Q: What chemical problem does this site pose?

A: The target, a DJ-1/PfpI family protein from Alphaproteobacteria, presents a strand edge with backbone groups free to hydrogen-bond, flanked by hydrophobic patches and arginines. A binder has to fit this mixed surface. Every structure and outcome here is computed, not measured.

Q: The target sequence is MNRFARKRQPIIGRVAAITAQNFNADEFVRATRPLEQKGFSVSVVSNTSGMLTGRTEAGQDVNFVPASTIGDMEFDGYCALILPGNSHGMGESTQTAIEKFLSDGKPIIAMMGDVPMLAEAANSPDVSDAGVAISMNGKVFAARGESDSEEAIEVFAQVLAA

The starting minibinder is MIRRIYRNGVIVEVDLADVDIEKDAVIVYDYRNEVSVIIYEDGDVKAIDEELGEEIELDELEEYDIRVYDLN

Folding the sequences together gives this model.
Amino acid sequence: MNRFARKRQPIIGRVAAITAQNFNADEFVRATRPLEQKGFSVSVVSNTSGMLTGRTEAGQDVNFVPASTIGDMEFDGYCALILPGNSHGMGESTQTAIEKFLSDGKPIIAMMGDVPMLAEAANSPDVSDAGVAISMNGKVFAARGESDSEEAIEVFAQVLAA
Amino acid sequence: MIRRIYRNGVIVEVDLADVDIEKDAVIVYDYRNEVSVIIYEDGDVKAIDEELGEEIELDELEEYDIRVYDLN
């Protein structure tokens, strides 16, 4: 039987992941695993500092405990922002965070259902290849389809690690 | 019903638990077995037998139907 195995990797940077109630836990894992495999720490931020309840695709409940609210996050401590699929319900605070990351020159990626939140911020498609749109001098990434999400997050992670 | 409590890459899976969220830690307390699993802000995990007041090994938690694992 598999016992707890703790990953002991040096953290090369922190990424904020905006996650709302009723999140898809498997979608979150798919969006964040490549970052963690490259040595980034991913912290959940939300409208609340209390527990979020979401589900796996198999229907199992999962509770996420955010590191902070979006409004209280320490922006200087994060090198990037990820919208992993279910953050659009927090539009005003998320939009403020997007604007802050962009003004600080930090890259942002949105996955699937969160892509519309970047439409105003991105506004200029520089590159659209394999379902990944990159804009604003390589700072804004959008993954439009599930089949493209793995490539998009891998490209994003490579840019962060460079 | 089984609860899955996630913080900073770590999942604690437990059937009967109270969850207390503090500034520096999340405490998952299994009141049936009187065991606490503590997830610290940095992702470190500790388990305490509250009846004895002693730290217990994480691999002993499966004896209580409590699992602690990485999300990845």

How do they meet?

A: Binder R4 and Y6, on the first strand, pair through their backbones with target N63 and V65. Each design is compared with the reference, the best so far.

Q: Is D44→E, on binder strand 6, predicted to improve on the reference?

A: No, it comes out roughly equal. D44 forms a salt bridge with target R6, whereas the longer glutamate rests against target K7, and binder I21 loses contact with target G50. That bridge seems dispensable.

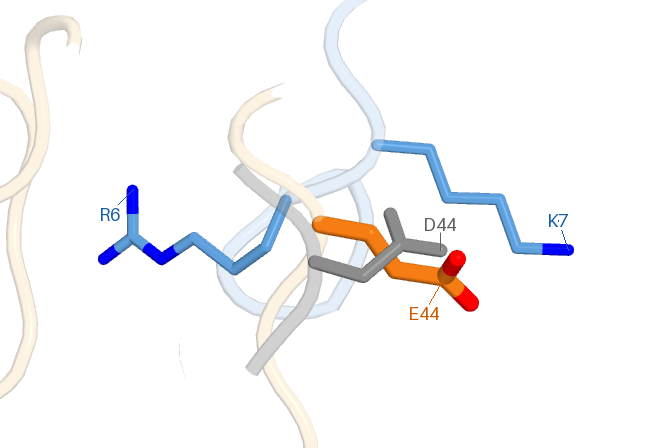
D44→E near target R6 and K7, with the old side chain gray, the new one orange and target residues blue. Throughout, dashed lines are the polar contacts of just the one model drawn; the text follows the consensus of the predictions, so the two can differ.

Q: Is R7→E, on the first strand, worth synthesizing for tighter binding?

A: No, it is predicted to bind worse. Binder R7 lies against target V65, and with glutamate no reliable pose emerges. A shorter, acidic side chain may cover that valine poorly.

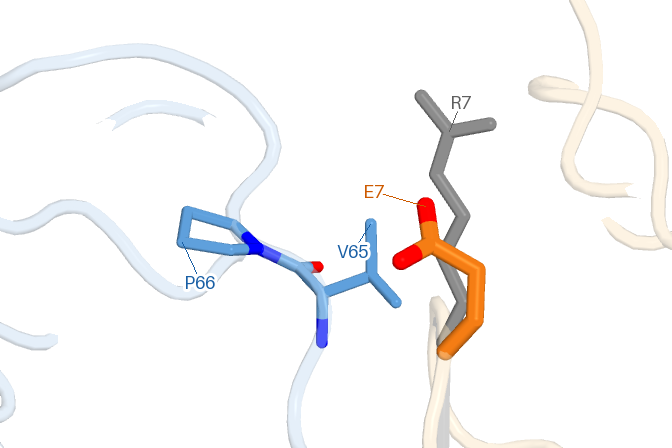
R7→E laid onto the earlier pose, beside target V65 and P66.

Q: Characterise the outcome of N8→E, in the following loop.

A: Predicted binding improves greatly. Asparagine only grazes target S43. Glutamate packs against and hydrogen-bonds to it, forms a salt bridge with target R14 and makes a backbone hydrogen bond to target K7. Binder R3 also gains a hydrogen bond to target N63. Added reach and negative charge probably suit this basic patch. This design becomes the reference.

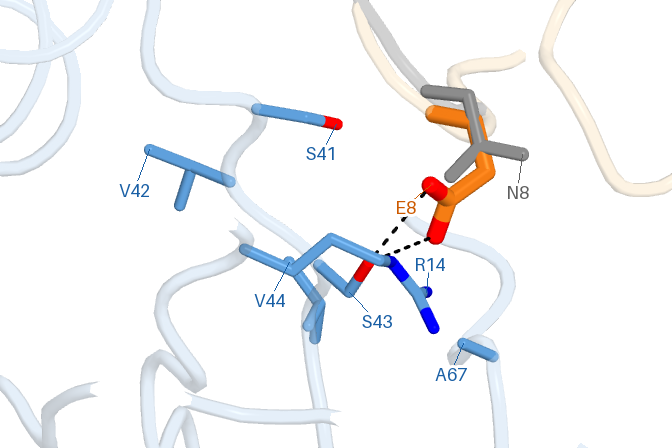
N8→E with target R14, S43 and neighbouring residues.

Q: Do R7→Y, E57→P and D70→F together improve on it?

A: No, the prediction is a large step backward. Tyrosine still touches target V65, and loop position 57 has no steady contact either way. On strand 8, phenylalanine replaces a salt bridge to target R6 with packing. The binder shifts, its L71 leaving target F28 and V29 for E36. No single replacement can be blamed yet.

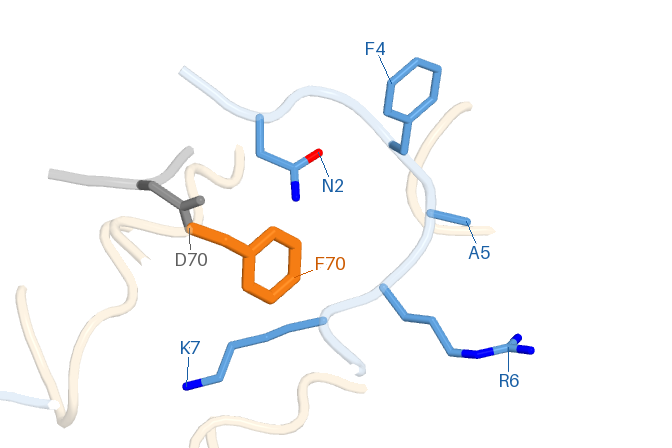
D70→F with target F4, R6 and K7.

Q: Is R4→H with V68→A and L71→I worth making?

A: No, predicted binding is far worse, with no dependable pose. In the reference, binder R4 lies on target Q60 and V62, V68 on target F4, and L71 on target F28 and V29. Shortening or reshaping these side chains may loosen any of the three patches.

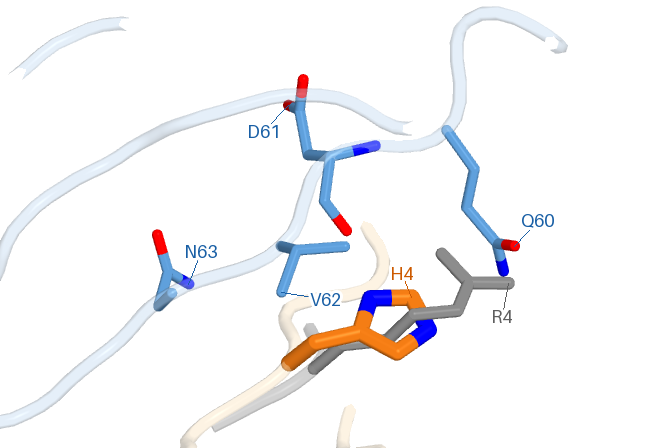
R4→H beside target Q60, D61, V62 and N63.

Q: What is the outcome of R4→N, Y6→N and D70→Q?

A: Severely impaired binding is predicted, in a different pose. Both asparagines merely brush the target strand, the backbone pairing is gone, and glutamine lacks the salt bridge to target R6. Pairing seems to need side-chain support, though the three effects cannot be separated.

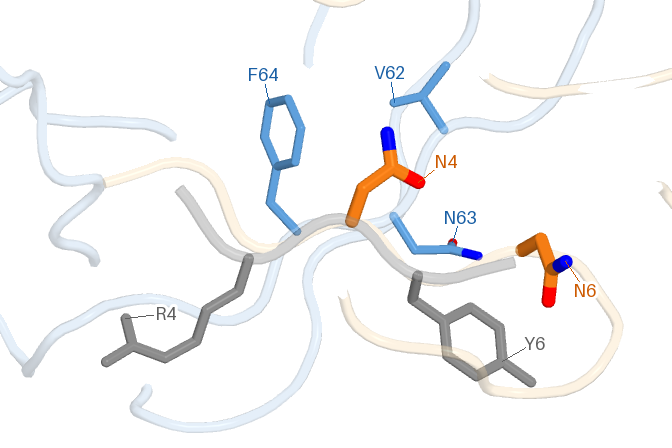
R4→N and Y6→N near target V62, N63 and F64, with the old binder laid onto the new pose.

Q: Does I21→V with G43→E and L58→F beat the reference?

A: No, it is predicted to fall far behind and has no trustworthy pose. Binder I21, on strand 3, contacts target G50 and V65, helical L58 contacts target F4, and G43 has no steady partner. Lost packing or crowding could be responsible.

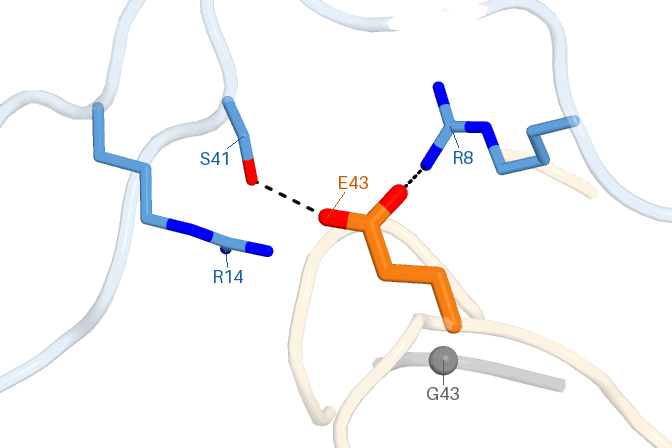
G43→E near target R8, R14 and S41.

Q: Would D70→F alone be worth synthesizing?

A: No, it is expected to bind far worse. The salt bridge to target R6 cannot form, and no convincing pose remains. An aromatic ring is apparently no substitute for the carboxylate.

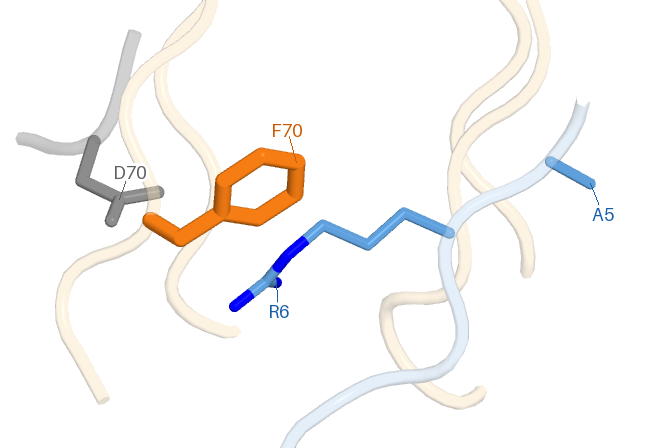
D70→F beside target A5 and R6.

Q: Characterise R4→E.

A: Predicted binding is badly impaired, and the pose becomes uncertain. Arginine spans target Q60 and V62. Glutamate is shorter and might also be repelled by target D61.

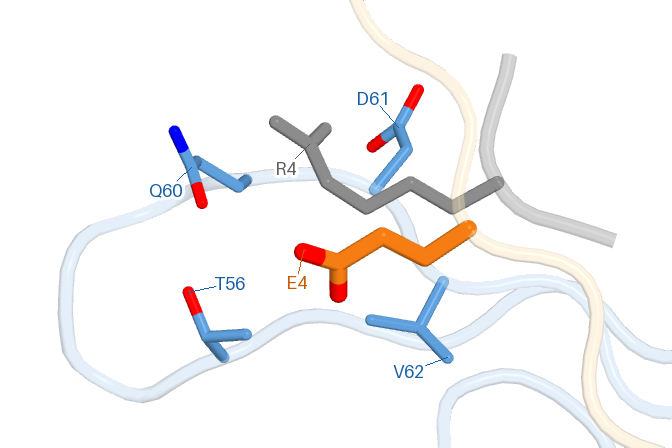
R4→E with target T56, Q60, D61 and V62.

Q: Is D59→W, in the binder's helix, an improvement?

A: No, it is a large predicted setback, without a reliable pose. D59 has no steady target contact, so the contacts do not explain this.

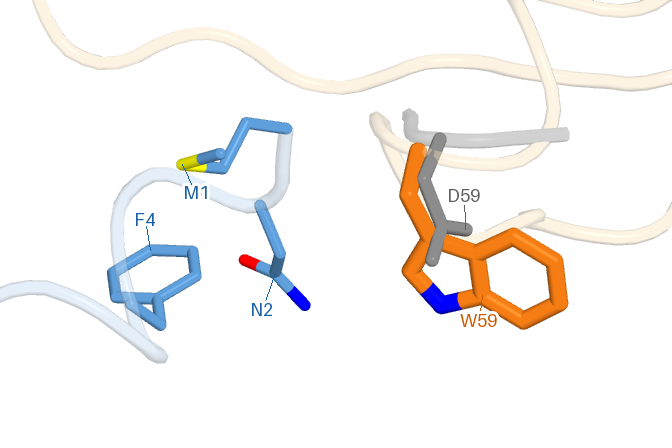
D59→W near target M1, N2 and F4.

Q: Is Y6→L worth making?

A: No, computed binding is far worse, with no settled pose. Binder Y6 packs against target F64 while its backbone pairs with target N63 and V65. Leucine is hydrophobic too, so the ring's shape or hydroxyl probably matters.

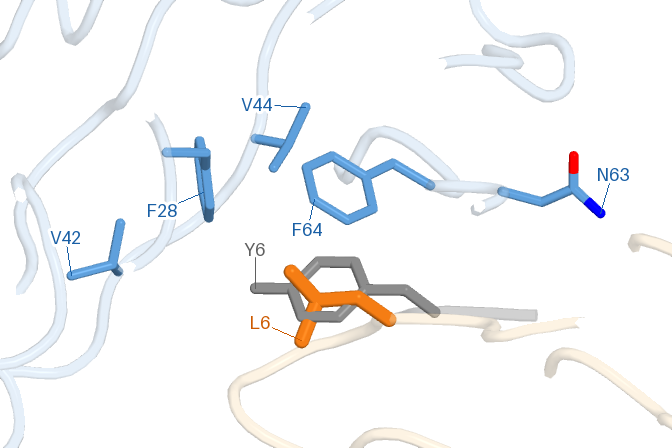
Y6→L with target F28, V44, N63 and F64.

Q: How does R4→I fare?

A: Predicted binding drops sharply, and the pose is uncertain. Isoleucine generally favors strands, but like histidine, asparagine and glutamate it lacks arginine's reach and full positive charge, which may be needed beside target Q60 and V62.

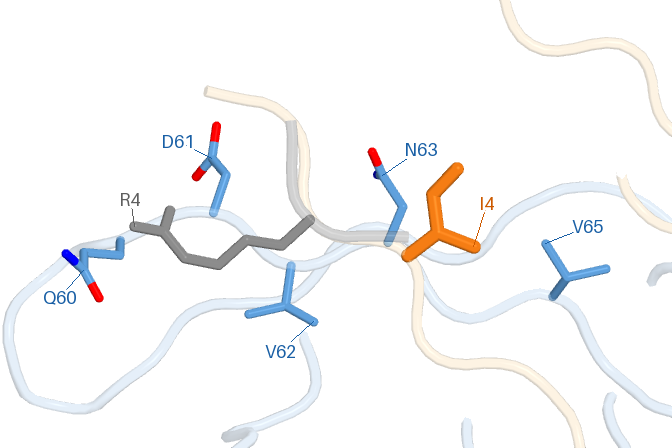
R4→I laid onto the earlier pose, along target Q60 to N63 and V65.

Q: Do Y69→R, D70→Y and L71→E improve on the reference?

A: No, they are predicted to be far worse and give no credible pose. Binder Y69 only skims target F4. The other replacements remove the acid facing target R6 and put charge where leucine meets target F28 and V29, both plausibly costly.

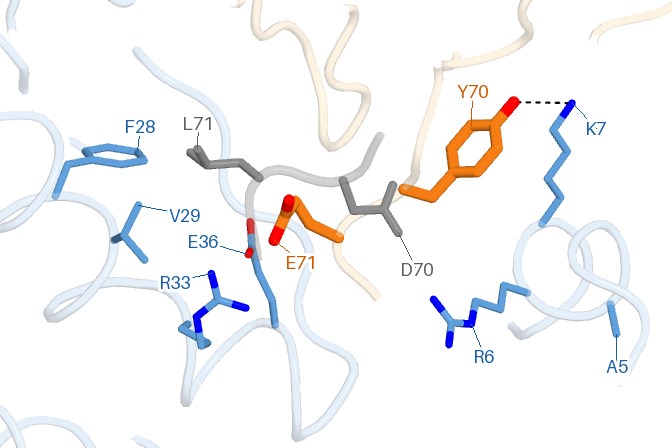
D70→Y and L71→E with target R6, F28, V29 and E36.

Q: Is R7→Y by itself worth synthesizing?

A: No, it is predicted to bind worse. Tyrosine keeps the contact with target V65, but binder R3 loses its hydrogen bond to target N63 and binder E8 its packing against target S43. Touching the valine seems insufficient, and arginine suits this position better than either alternative.

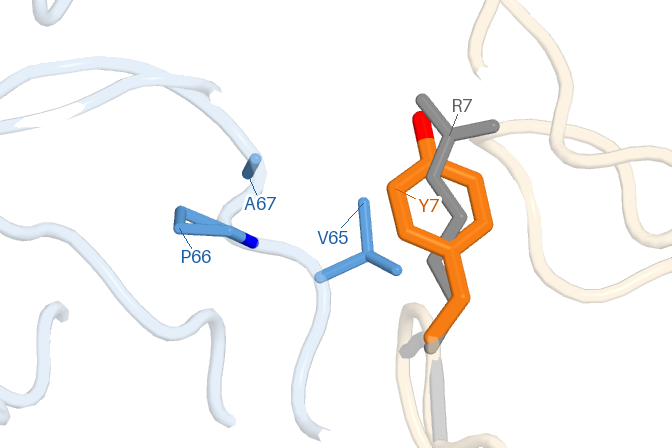
R7→Y beside target V65, P66 and A67.

Q: Characterise V10→D, on binder strand 2.

A: Predicted binding suffers greatly. Neither residue steadily touches the target, yet the pose shifts, with binder R3 and I5 losing target N63 and binder R4 losing target V62. Aspartate is a poor strand former and may unsettle the neighbouring first strand.

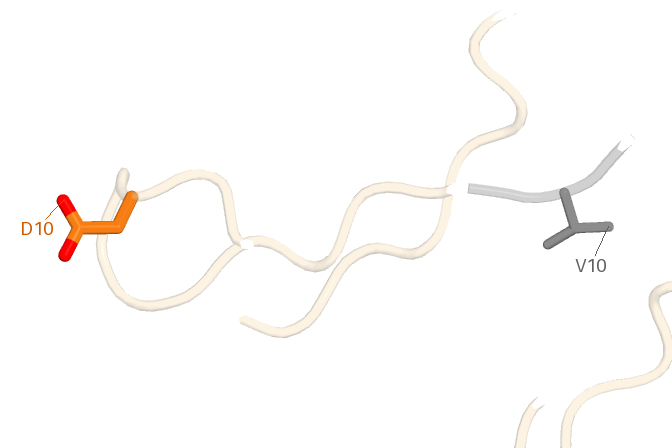
V10→D with the old binder laid onto the new pose and no target residue close enough to draw.

Q: Is D70→N an improvement?

A: No, it is a large predicted step backward, with no secure pose. Asparagine keeps roughly aspartate's shape but cannot form the salt bridge to target R6, suggesting that the charge itself matters.

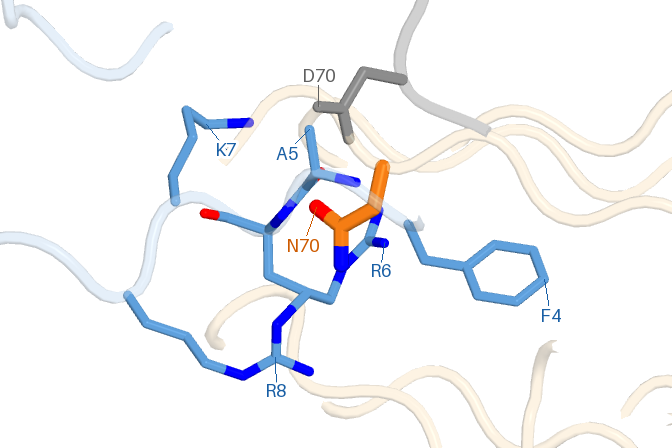
D70→N laid onto the earlier pose, near target F4 through R8.

Q: Is I5→V with D44→S and E57→P worth making?

A: Yes, likely so, as it is predicted to bind better. Binder I5 packs against target N63, whereas valine only grazes N63 and V65. D44 has no steady contact in the reference, serine skims target R6, and position 57 remains without a partner. Binder I2 gains packing on target M51, and binder R4 adds a backbone hydrogen bond to target N63 as binder R3 loses its own. The first strand may sit better, but no replacement can be credited individually. All three enter the new reference.

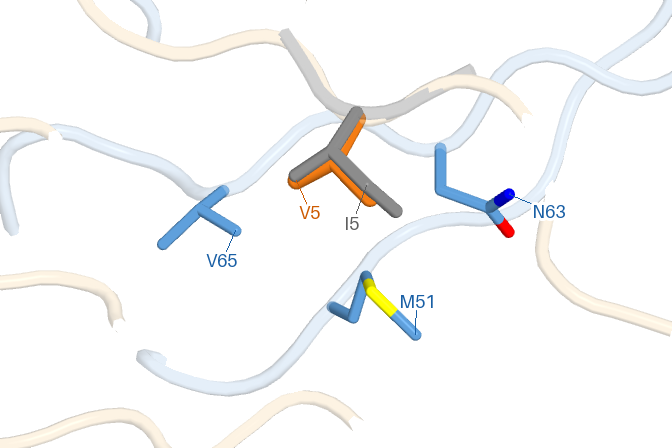
I5→V with target M51, N63 and V65.

Q: What is the outcome of L71→A?

A: Greatly impaired binding is predicted, with no reliable pose. This loop leucine rests on target F28 and V29, and alanine's methyl group is probably too small to cover them.

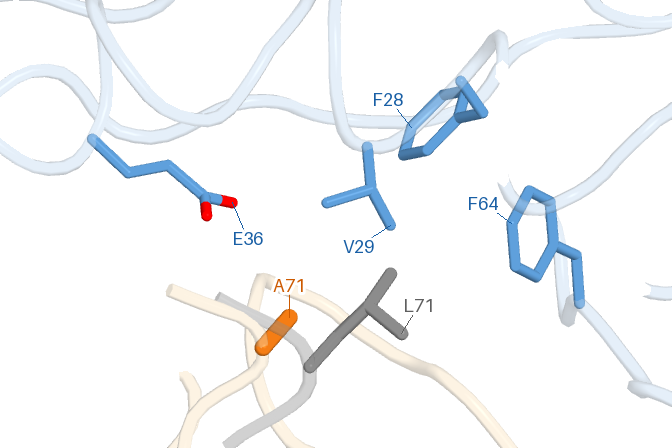
L71→A with target F28, V29, E36 and F64.

Q: Which design is best overall?

A: The one carrying I5→V, N8→E, D44→S and E57→P, predicted to bind far better than the start and with a confidently modelled interface: MIRRVYREGVIVEVDLADVDIEKDAVIVYDYRNEVSVIIYEDGSVKAIDEELGEEIPLDELEEYDIRVYDLN

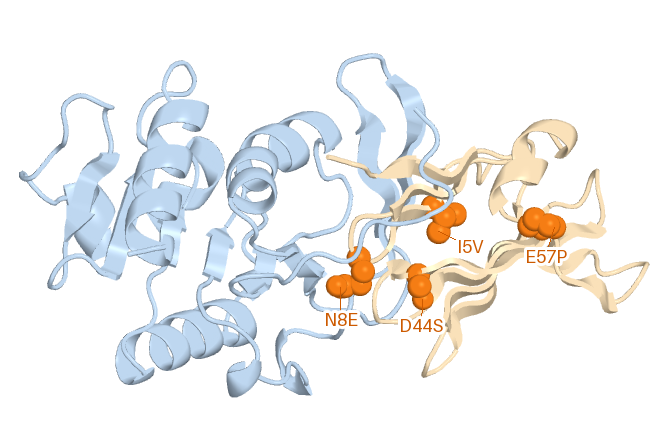
The final complex, with the target pale blue, the binder pale orange and the changed side chains as orange spheres.

Q: What does this target want from a binder?

A: The predictions favor a strand paired with target N63 and V65, carrying arginine at binder position 4 against target V62, tyrosine at 6 against target F64 and arginine at 7 against target V65. They favor acids facing target arginines: glutamate at binder position 8 for R14, and aspartate at 70 for R3 and R6. Leucine at 71 covers target F28 and V29. Binder I2, V19 and I21 on target M51, and binder L58 on target F4, add hydrophobic packing, though none is tested alone.

The predictions disfavor neutralizing binder position 70, shrinking 71, or shortening the side chains at 4, 6 and 7. They also warn against aspartate at 10 and tryptophan at 59, even though neither position steadily touches the target in the reference.